# Reshaping a minibinder against a DjlA domain protein

Our target is a protein from Rhodobacterales that contains a co-chaperone DjlA N-terminal domain. The site is mostly helical, with a hydrophobic patch and several charged side chains around it.

Here is the target sequence: MVDRILALFGGTATEELPEPDARLALGALLVRVAKSDDRYRFSEIQQIDRILALRNALNPIEAAKLRATCEKIEAQAPPTEEFAALIRENVSYTERLGAVQALWQVMLADGIRHENEDALVALIEGTLGVSRADSAAARAEVAGGGA

And here is our starting minibinder, 70 residues long: SLSRRLRRFFHRLSKEQLFRAFRIVRREKRRARRRGEGTEEFRLLRDANWLLSIVGSSRFGDEFAEVMNQ

Folding the sequences together gives this model.
Amino acid sequence: MVDRILALFGGTATEELPEPDARLALGALLVRVAKSDDRYRFSEIQQIDRILALRNALNPIEAAKLRATCEKIEAQAPPTEEFAALIRENVSYTERLGAVQALWQVMLADGIRHENEDALVALIEGTLGVSRADSAAARAEVAGGGA
Amino acid sequence: SLSRRLRRFFHRLSKEQLFRAFRIVRREKRRARRRGEGTEEFRLLRDANWLLSIVGSSRFGDEFAEVMNQ
Repeated sequence: MVDRILALFGGTATEELPEPDARLALGALLVRVAKSDDRYRFSEIQQIDRILALRNALNPIEAAKLRATCEKIEAQAPPTEEFAALIRENVSYTERLGAVQALWQVMLADGIRHENEDALVALIEGTLGVSRADSAAARAEVAGGGA
Repeated sequence: SLSRRLRRFFHRLSKEQLFRAFRIVRREKRRARRRGEGTEEFRLLRDANWLLSIVGSSRFGDEFAEVMNQ
């Protein structure tokens, strides 16, 4: 019975996570990256909060609350490779690219200059399945104030 | 995919059903982990647990967050 019901819904892989769910999933991934990789210095809570605020039009209090929720979701999440696969399967490319664009906005706007910037971006691009070309275009758009 | 099927199913549950589903799936994931993390059973439960955490947090915010802390 349950398997038949699930098959009815699972036979169509056309729906992606709604925008709020997708942004929670993407936020949880950012938390995972920030906590798990000392090489990238993407560990400051303020940076995550700023990305969340930009993506969701939030004030700092709302962003901090959302980050706390993302931390709880991250704690439930599979190992990073499988987590990434779930995000690519459930989150639209447009939303995944939007997360990369927000990352560029925070990195460029704050004047944060990291010699390993390419390595951090490559990790996020690979994790989210966003092309290097689309990421570079997003960076150019952010840096130029809109191409 | 199975994750999309589970997501749609979880979005249709009432609040009480969703909270109960999360507790059950989390418990069964923990049991399955002790039997082996390489099993299909564990991986399905892990994915379901994570999808429930997303859907529950999206629909019910702080109230669901308290359940996740248990």

On the binder's third helix, W50 and I54 cover a patch that includes target A25, I73, F83 and L86. Its first helix makes polar contacts with target D21, E89 and N90, and its fourth lies by target K65 and K72.

Every structure and binding verdict here is computed rather than measured. Each step modifies the current lead, meaning the best design so far, and residues belong to the binder unless I assign them to the target.

## 1. R46K/N49F

R46K/N49F comes out behind the starting design in the prediction. On helix 3, R46 forms a salt bridge with target E82, and N49 hydrogen-bonds to target Q76. Lysine keeps the charge, whereas phenylalanine cannot make that hydrogen bond. This may be the cost, but the variant has no reliable placement to inspect.

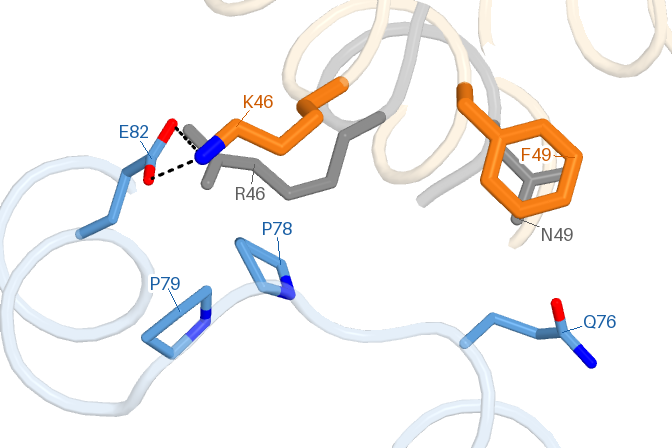
R46K/N49F is shown near target Q76 and E82, with old side chains gray, new ones orange and target residues blue. In every panel, a dashed line is a polar contact in that particular model; the text follows the consensus of the predictions, so the two can differ.

## 2. R4W/R8W/R46L/I54V

R4W/R8W/R46L/I54V is predicted to be severely damaging. The three arginines engage the target's E89 backbone, E15 and E82, while I54 sits on the hydrophobic patch. The new arrangement is uncertain, but removing so much positive charge plausibly suits this acidic surface poorly.

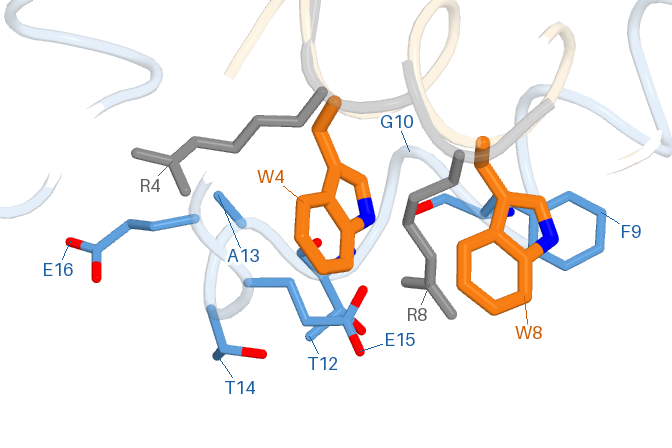
R4W and R8W are laid onto the earlier pose, near target F9 and E15.

## 3. D47R/W50F/L52A/S57T

With D47R/W50F/L52A/S57T, the design is predicted to bind far more weakly. In the current lead, D47 touches target L86, W50 fills the patch, and S57 meets target I73. L52 has no consistent partner on the target and may support the binder's fold. Without a dependable model of the variant, we cannot apportion blame.

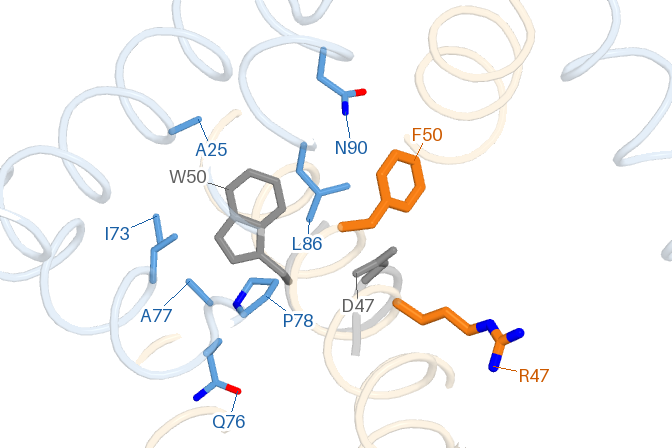
W50F and D47R are overlaid on the earlier pose, with target I73, F83 and L86.

## 4. R46Q

R46Q is predicted to be tolerated, about level with the current lead, which we keep. Glutamine still rests on target P78 but loses the salt bridge to target E82, and the binder's D47 now lies near that like charge. So this bridge appears dispensable here.

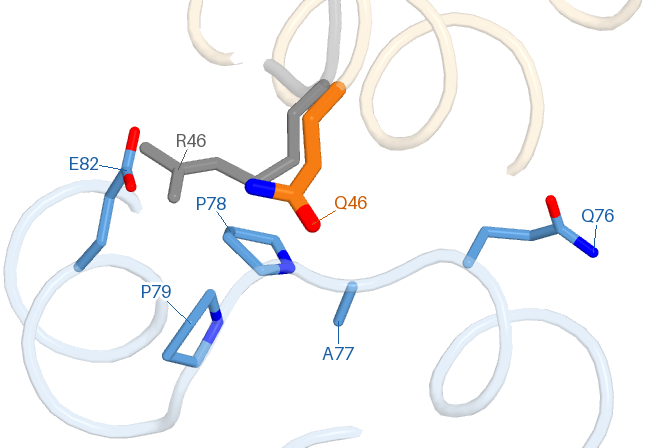
R46Q appears beside target P78 and E82.

## 5. W50F/I54A/S57I/A65D

W50F/I54A/S57I/A65D comes out far ahead in the prediction and becomes the current lead. F50 keeps tryptophan's partners and adds target Q76. A54 largely withdraws from the surface, while I57 reaches target L24 as well as I73. On helix 4, D65 gains a salt bridge with target K72.

Hydrogen bonds from S1 to target E89 and from S58 to target D21 disappear. Perhaps smaller side chains at 50 and 54 let the helix settle better, but no single change can take the credit.

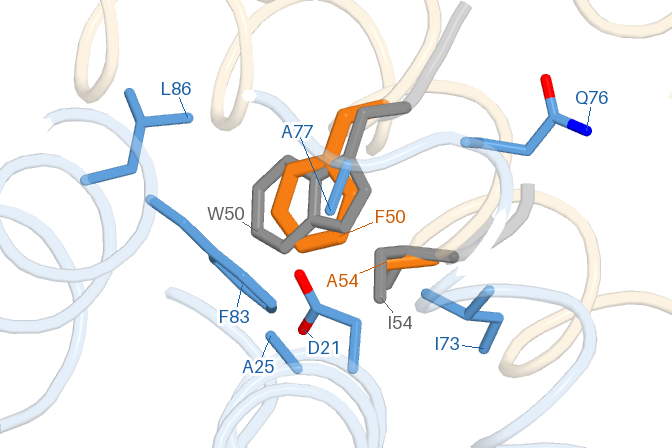
W50F and I54A are shown among target D21, I73, Q76 and F83.

## 6. R4G/L44F/F50I/V55A

The prediction puts R4G/L44F/F50I/V55A far behind. R4 ordinarily contacts target E89 and N90, L44 meets target M1, and V55 meets target D21. Isoleucine may fill the patch less well than the F50 ring, and glycine may loosen helix 1, though the new contacts are unresolved.

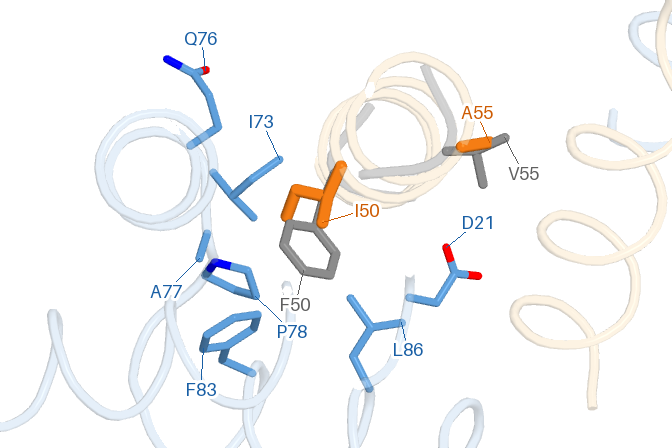
F50I and V55A appear with target D21, I73 and F83.

## 7. L6Y/F9L/R43F/A48G

Much weaker binding is predicted for L6Y/F9L/R43F/A48G. The binder's F9 lies against the target's L6, F9 and G11, while the other three positions have little or no contact. Losing that ring could matter, as could disturbing the fold, and no trustworthy complex emerges to decide between them.

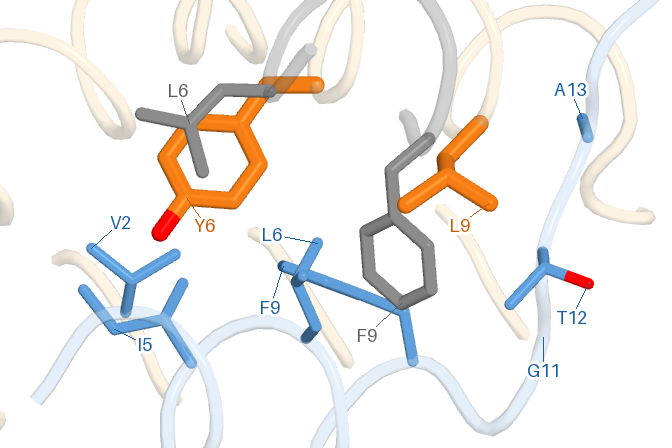
F9L and L6Y are drawn near the target's V2, L6 and F9.

## 8. R4K/F10L/R46A/F50Q

R4K/F10L/R46A/F50Q is predicted to be very damaging. It replaces the arginines facing target E89 and E82, along with F10, which has no stable target contact. The variant cannot be placed with confidence, but I suspect F50Q, which offers a polar amide to a largely hydrophobic patch.

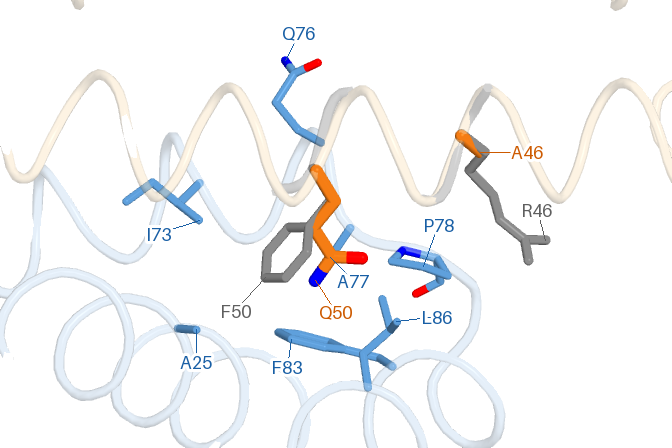
F50Q and R46A are superimposed on the earlier pose, by target P78, F83 and L86.

## 9. H11N

H11N alone falls far behind in the prediction. Histidine nestles against target P18 and hydrogen-bonds to target D21. Asparagine can also donate a hydrogen bond, so the ring's shape or reach probably matters, although we cannot say where the replacement sits.

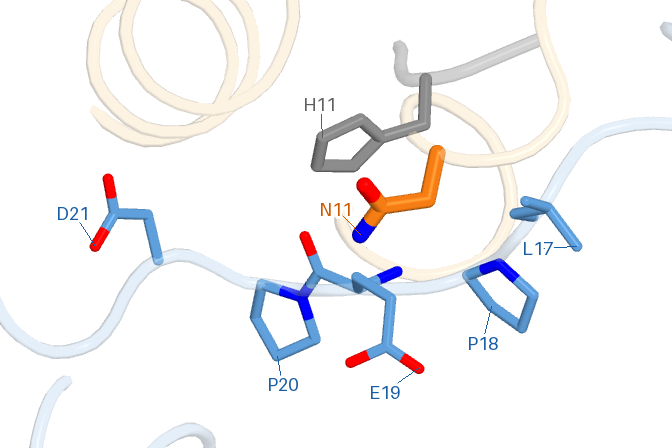
H11N is shown beside target P18 and D21.

## 10. L13A

L13A is predicted to bind much more weakly. This loop leucine makes no lasting contact with the target, so contacts do not explain the result, and the variant finds no convincing placement. Leucine may help hold the binder's helices together.

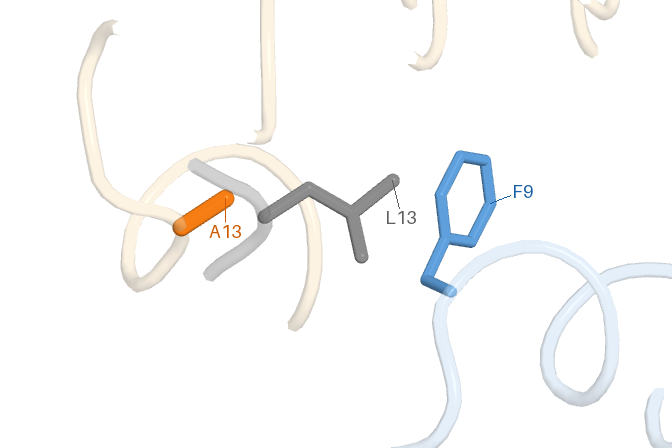
L13A is drawn with target F9.

## 11. R7Y

For R7Y, the predicted damage is large. R7 forms a salt bridge with target D21, leans on target L17, and hydrogen-bonds to the target backbone at P18 and N90. Tyrosine's position is uncertain, but a neutral ring is unlikely to reproduce that network.

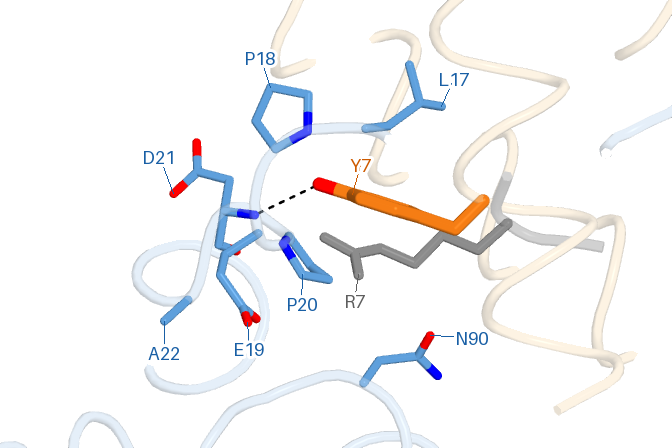
R7Y appears among target L17, P18, D21 and N90.

## 12. L2I/F50A

L2I/F50A lands far behind in the prediction. L2 touches target V2, while F50 spans the central patch. There is no reliable new complex, but reducing that ring to a methyl group seems a likelier cause than exchanging leucine for its isomer.

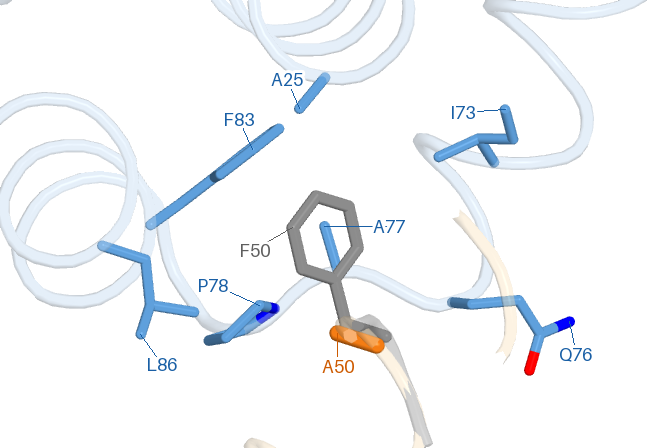
F50A is laid onto the earlier pose, with target I73, F83 and L86.

## 13. D47R

D47R is predicted to be advantageous, and we carry it forward. Arginine keeps the contact with target L86 and adds a salt bridge to target E82. Reversing the charge beside that glutamate probably outweighs small losses, such as F50's contact with target A25. Notice that D47R and W50F both featured in step 3, so a losing combination can conceal useful changes.

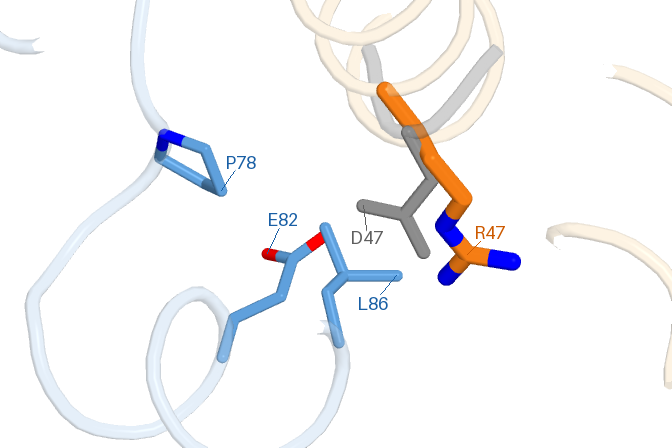
D47R is shown with target P78, E82 and L86.

## 14. R5N/F50V/S58R/D65E

R5N/F50V/S58R/D65E is predicted to bind far more weakly than our updated lead. N5 loses arginine's salt bridge to target D3, and V50 retains only target A77 from the ring's broad footprint. R58 hydrogen-bonds to the target's E19 backbone, and E65 reaches target T69 while still pairing with target K72. These gains apparently cannot offset the losses, which include bonds from R7 and H11 to target D21.

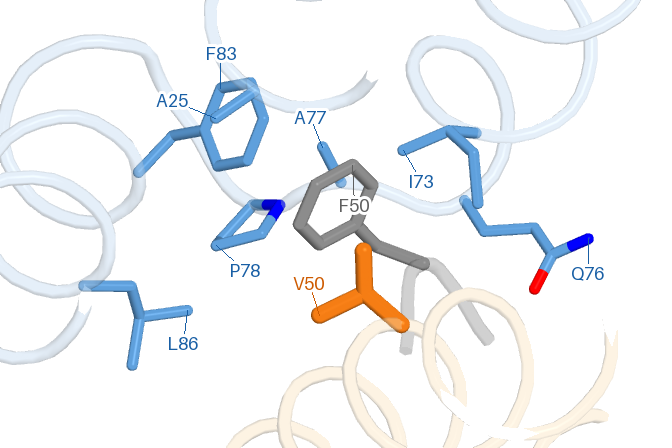
F50V appears with target I73, A77 and F83.

## 15. L18F

The prediction leaves L18F far behind. Neither side chain at this helix 2 position consistently touches the target, yet R7 loses its salt bridge to target D21, and H11 and V55 lose packing there. The bulkier ring may be nudging the binder's helices out of alignment.

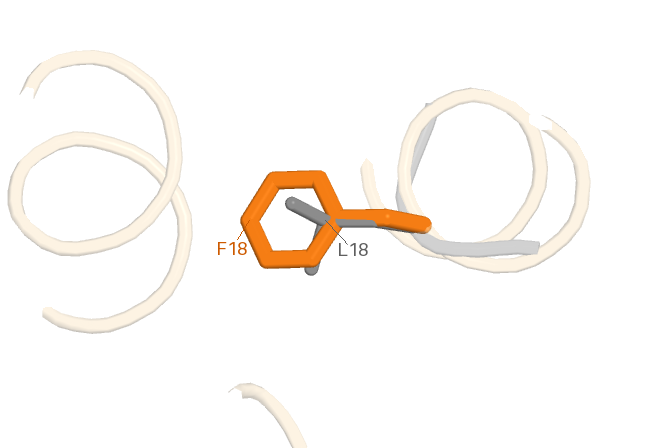
L18F is shown with the old binder laid onto the new pose and no target residue close enough to draw.

## 16. S3Y/R47Y

S3Y/R47Y is predicted to be highly damaging. S3 hydrogen-bonds to target E89 and N90, where tyrosine may be too large, and tyrosine at 47 cannot form the salt bridge to target E82. Both explanations are tentative, since the variant's binding mode is unresolved.

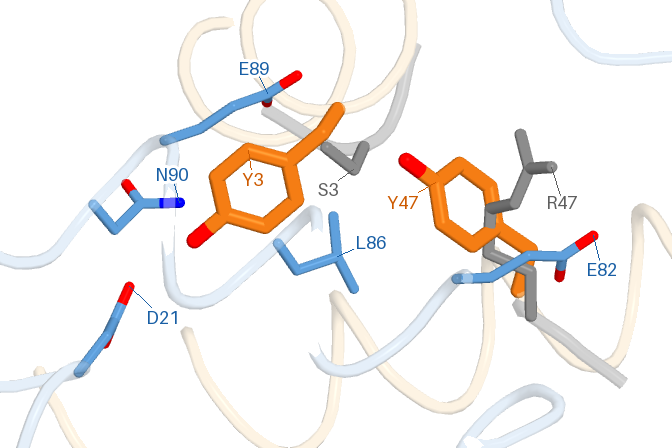
S3Y/R47Y is drawn near target E82, E89 and N90.

## 17. L6I/R12K

L6I/R12K comes out far behind in the prediction. Position 6 goes from grazing target L6 to resting on target F9, while K12 loses arginine's contact with that phenylalanine. The binder shifts, and R7 releases the target's P18 backbone. Even conservative changes can apparently unsettle helix 1.

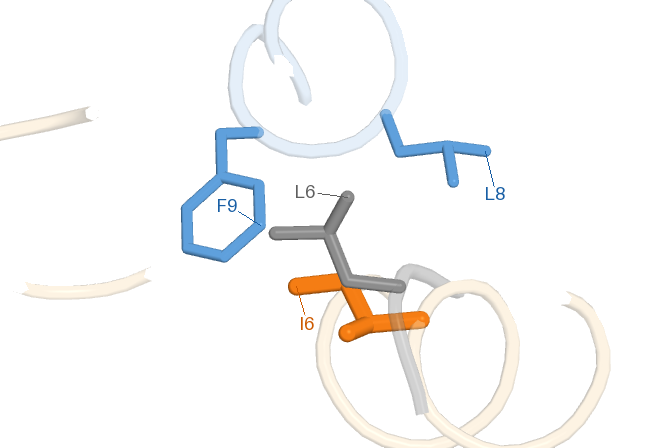
L6I appears near target L8 and F9, with the old binder laid onto the new pose.

## 18. S53A/I57S

S53A/I57S is predicted to bind more tightly and becomes the current lead. A53 settles against target Q76, which serine only brushed, while S57 merely skims target L24 and I73. On helix 4, D65 trades its salt bridge with target K72 for a hydrogen bond to target T69, and M68 gains packing on target K72 and I73. Alanine's preference for helices may help, as may the room freed at 57, but we cannot separate them.

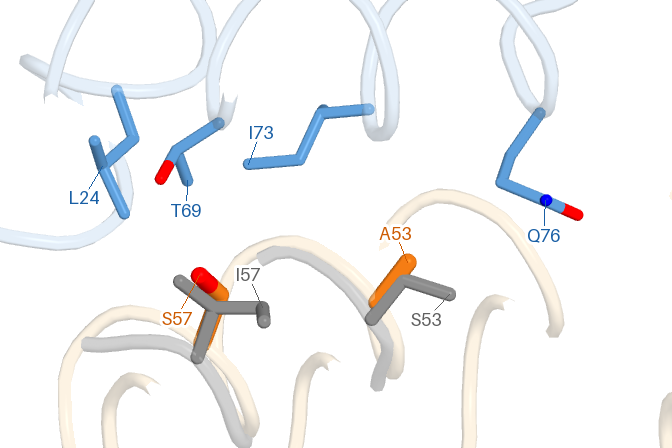
S53A/I57S is shown with target L24, T69, I73 and Q76.

## What this target asks of a binder

Our best design carries D47R/W50F/S53A/I54A/A65D, with position 57 back to serine. It is predicted to bind far more tightly than the start, through a confidently modelled interface.

Here is its sequence: SLSRRLRRFFHRLSKEQLFRAFRIVRREKRRARRRGEGTEEFRLLRRANFLLAAVGSSRFGDEFDEVMNQ

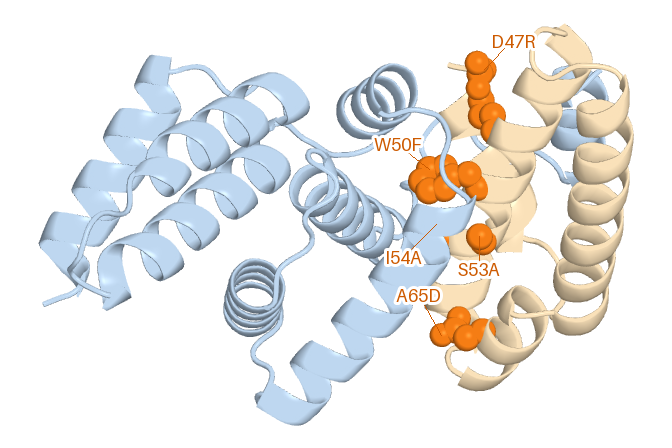
The final complex shows the target in pale blue, the binder in pale orange, and side chains that differ from the start as orange spheres.

The predictions favor an aromatic anchor at position 50, with phenylalanine against target I73, P78, F83 and L86, and small alanines nearby at 53 and 54. Every nonaromatic replacement at 50 fares badly, though always alongside other changes.

Around that anchor, they favor arginine at 47 for target E82, and arginine at 7 and histidine at 11 for target P18 and D21. The best design also keeps a small polar S3 by target E89 and N90, an aromatic F9 on the target's L6 and F9, and D65 by target T69, although none is tested alone. The charge at 46 looks negotiable.

Finally, the predictions argue against stripping the arginines from helix 1, replacing its histidine, or resizing L13 and L18, which seem to support the interface without being part of it.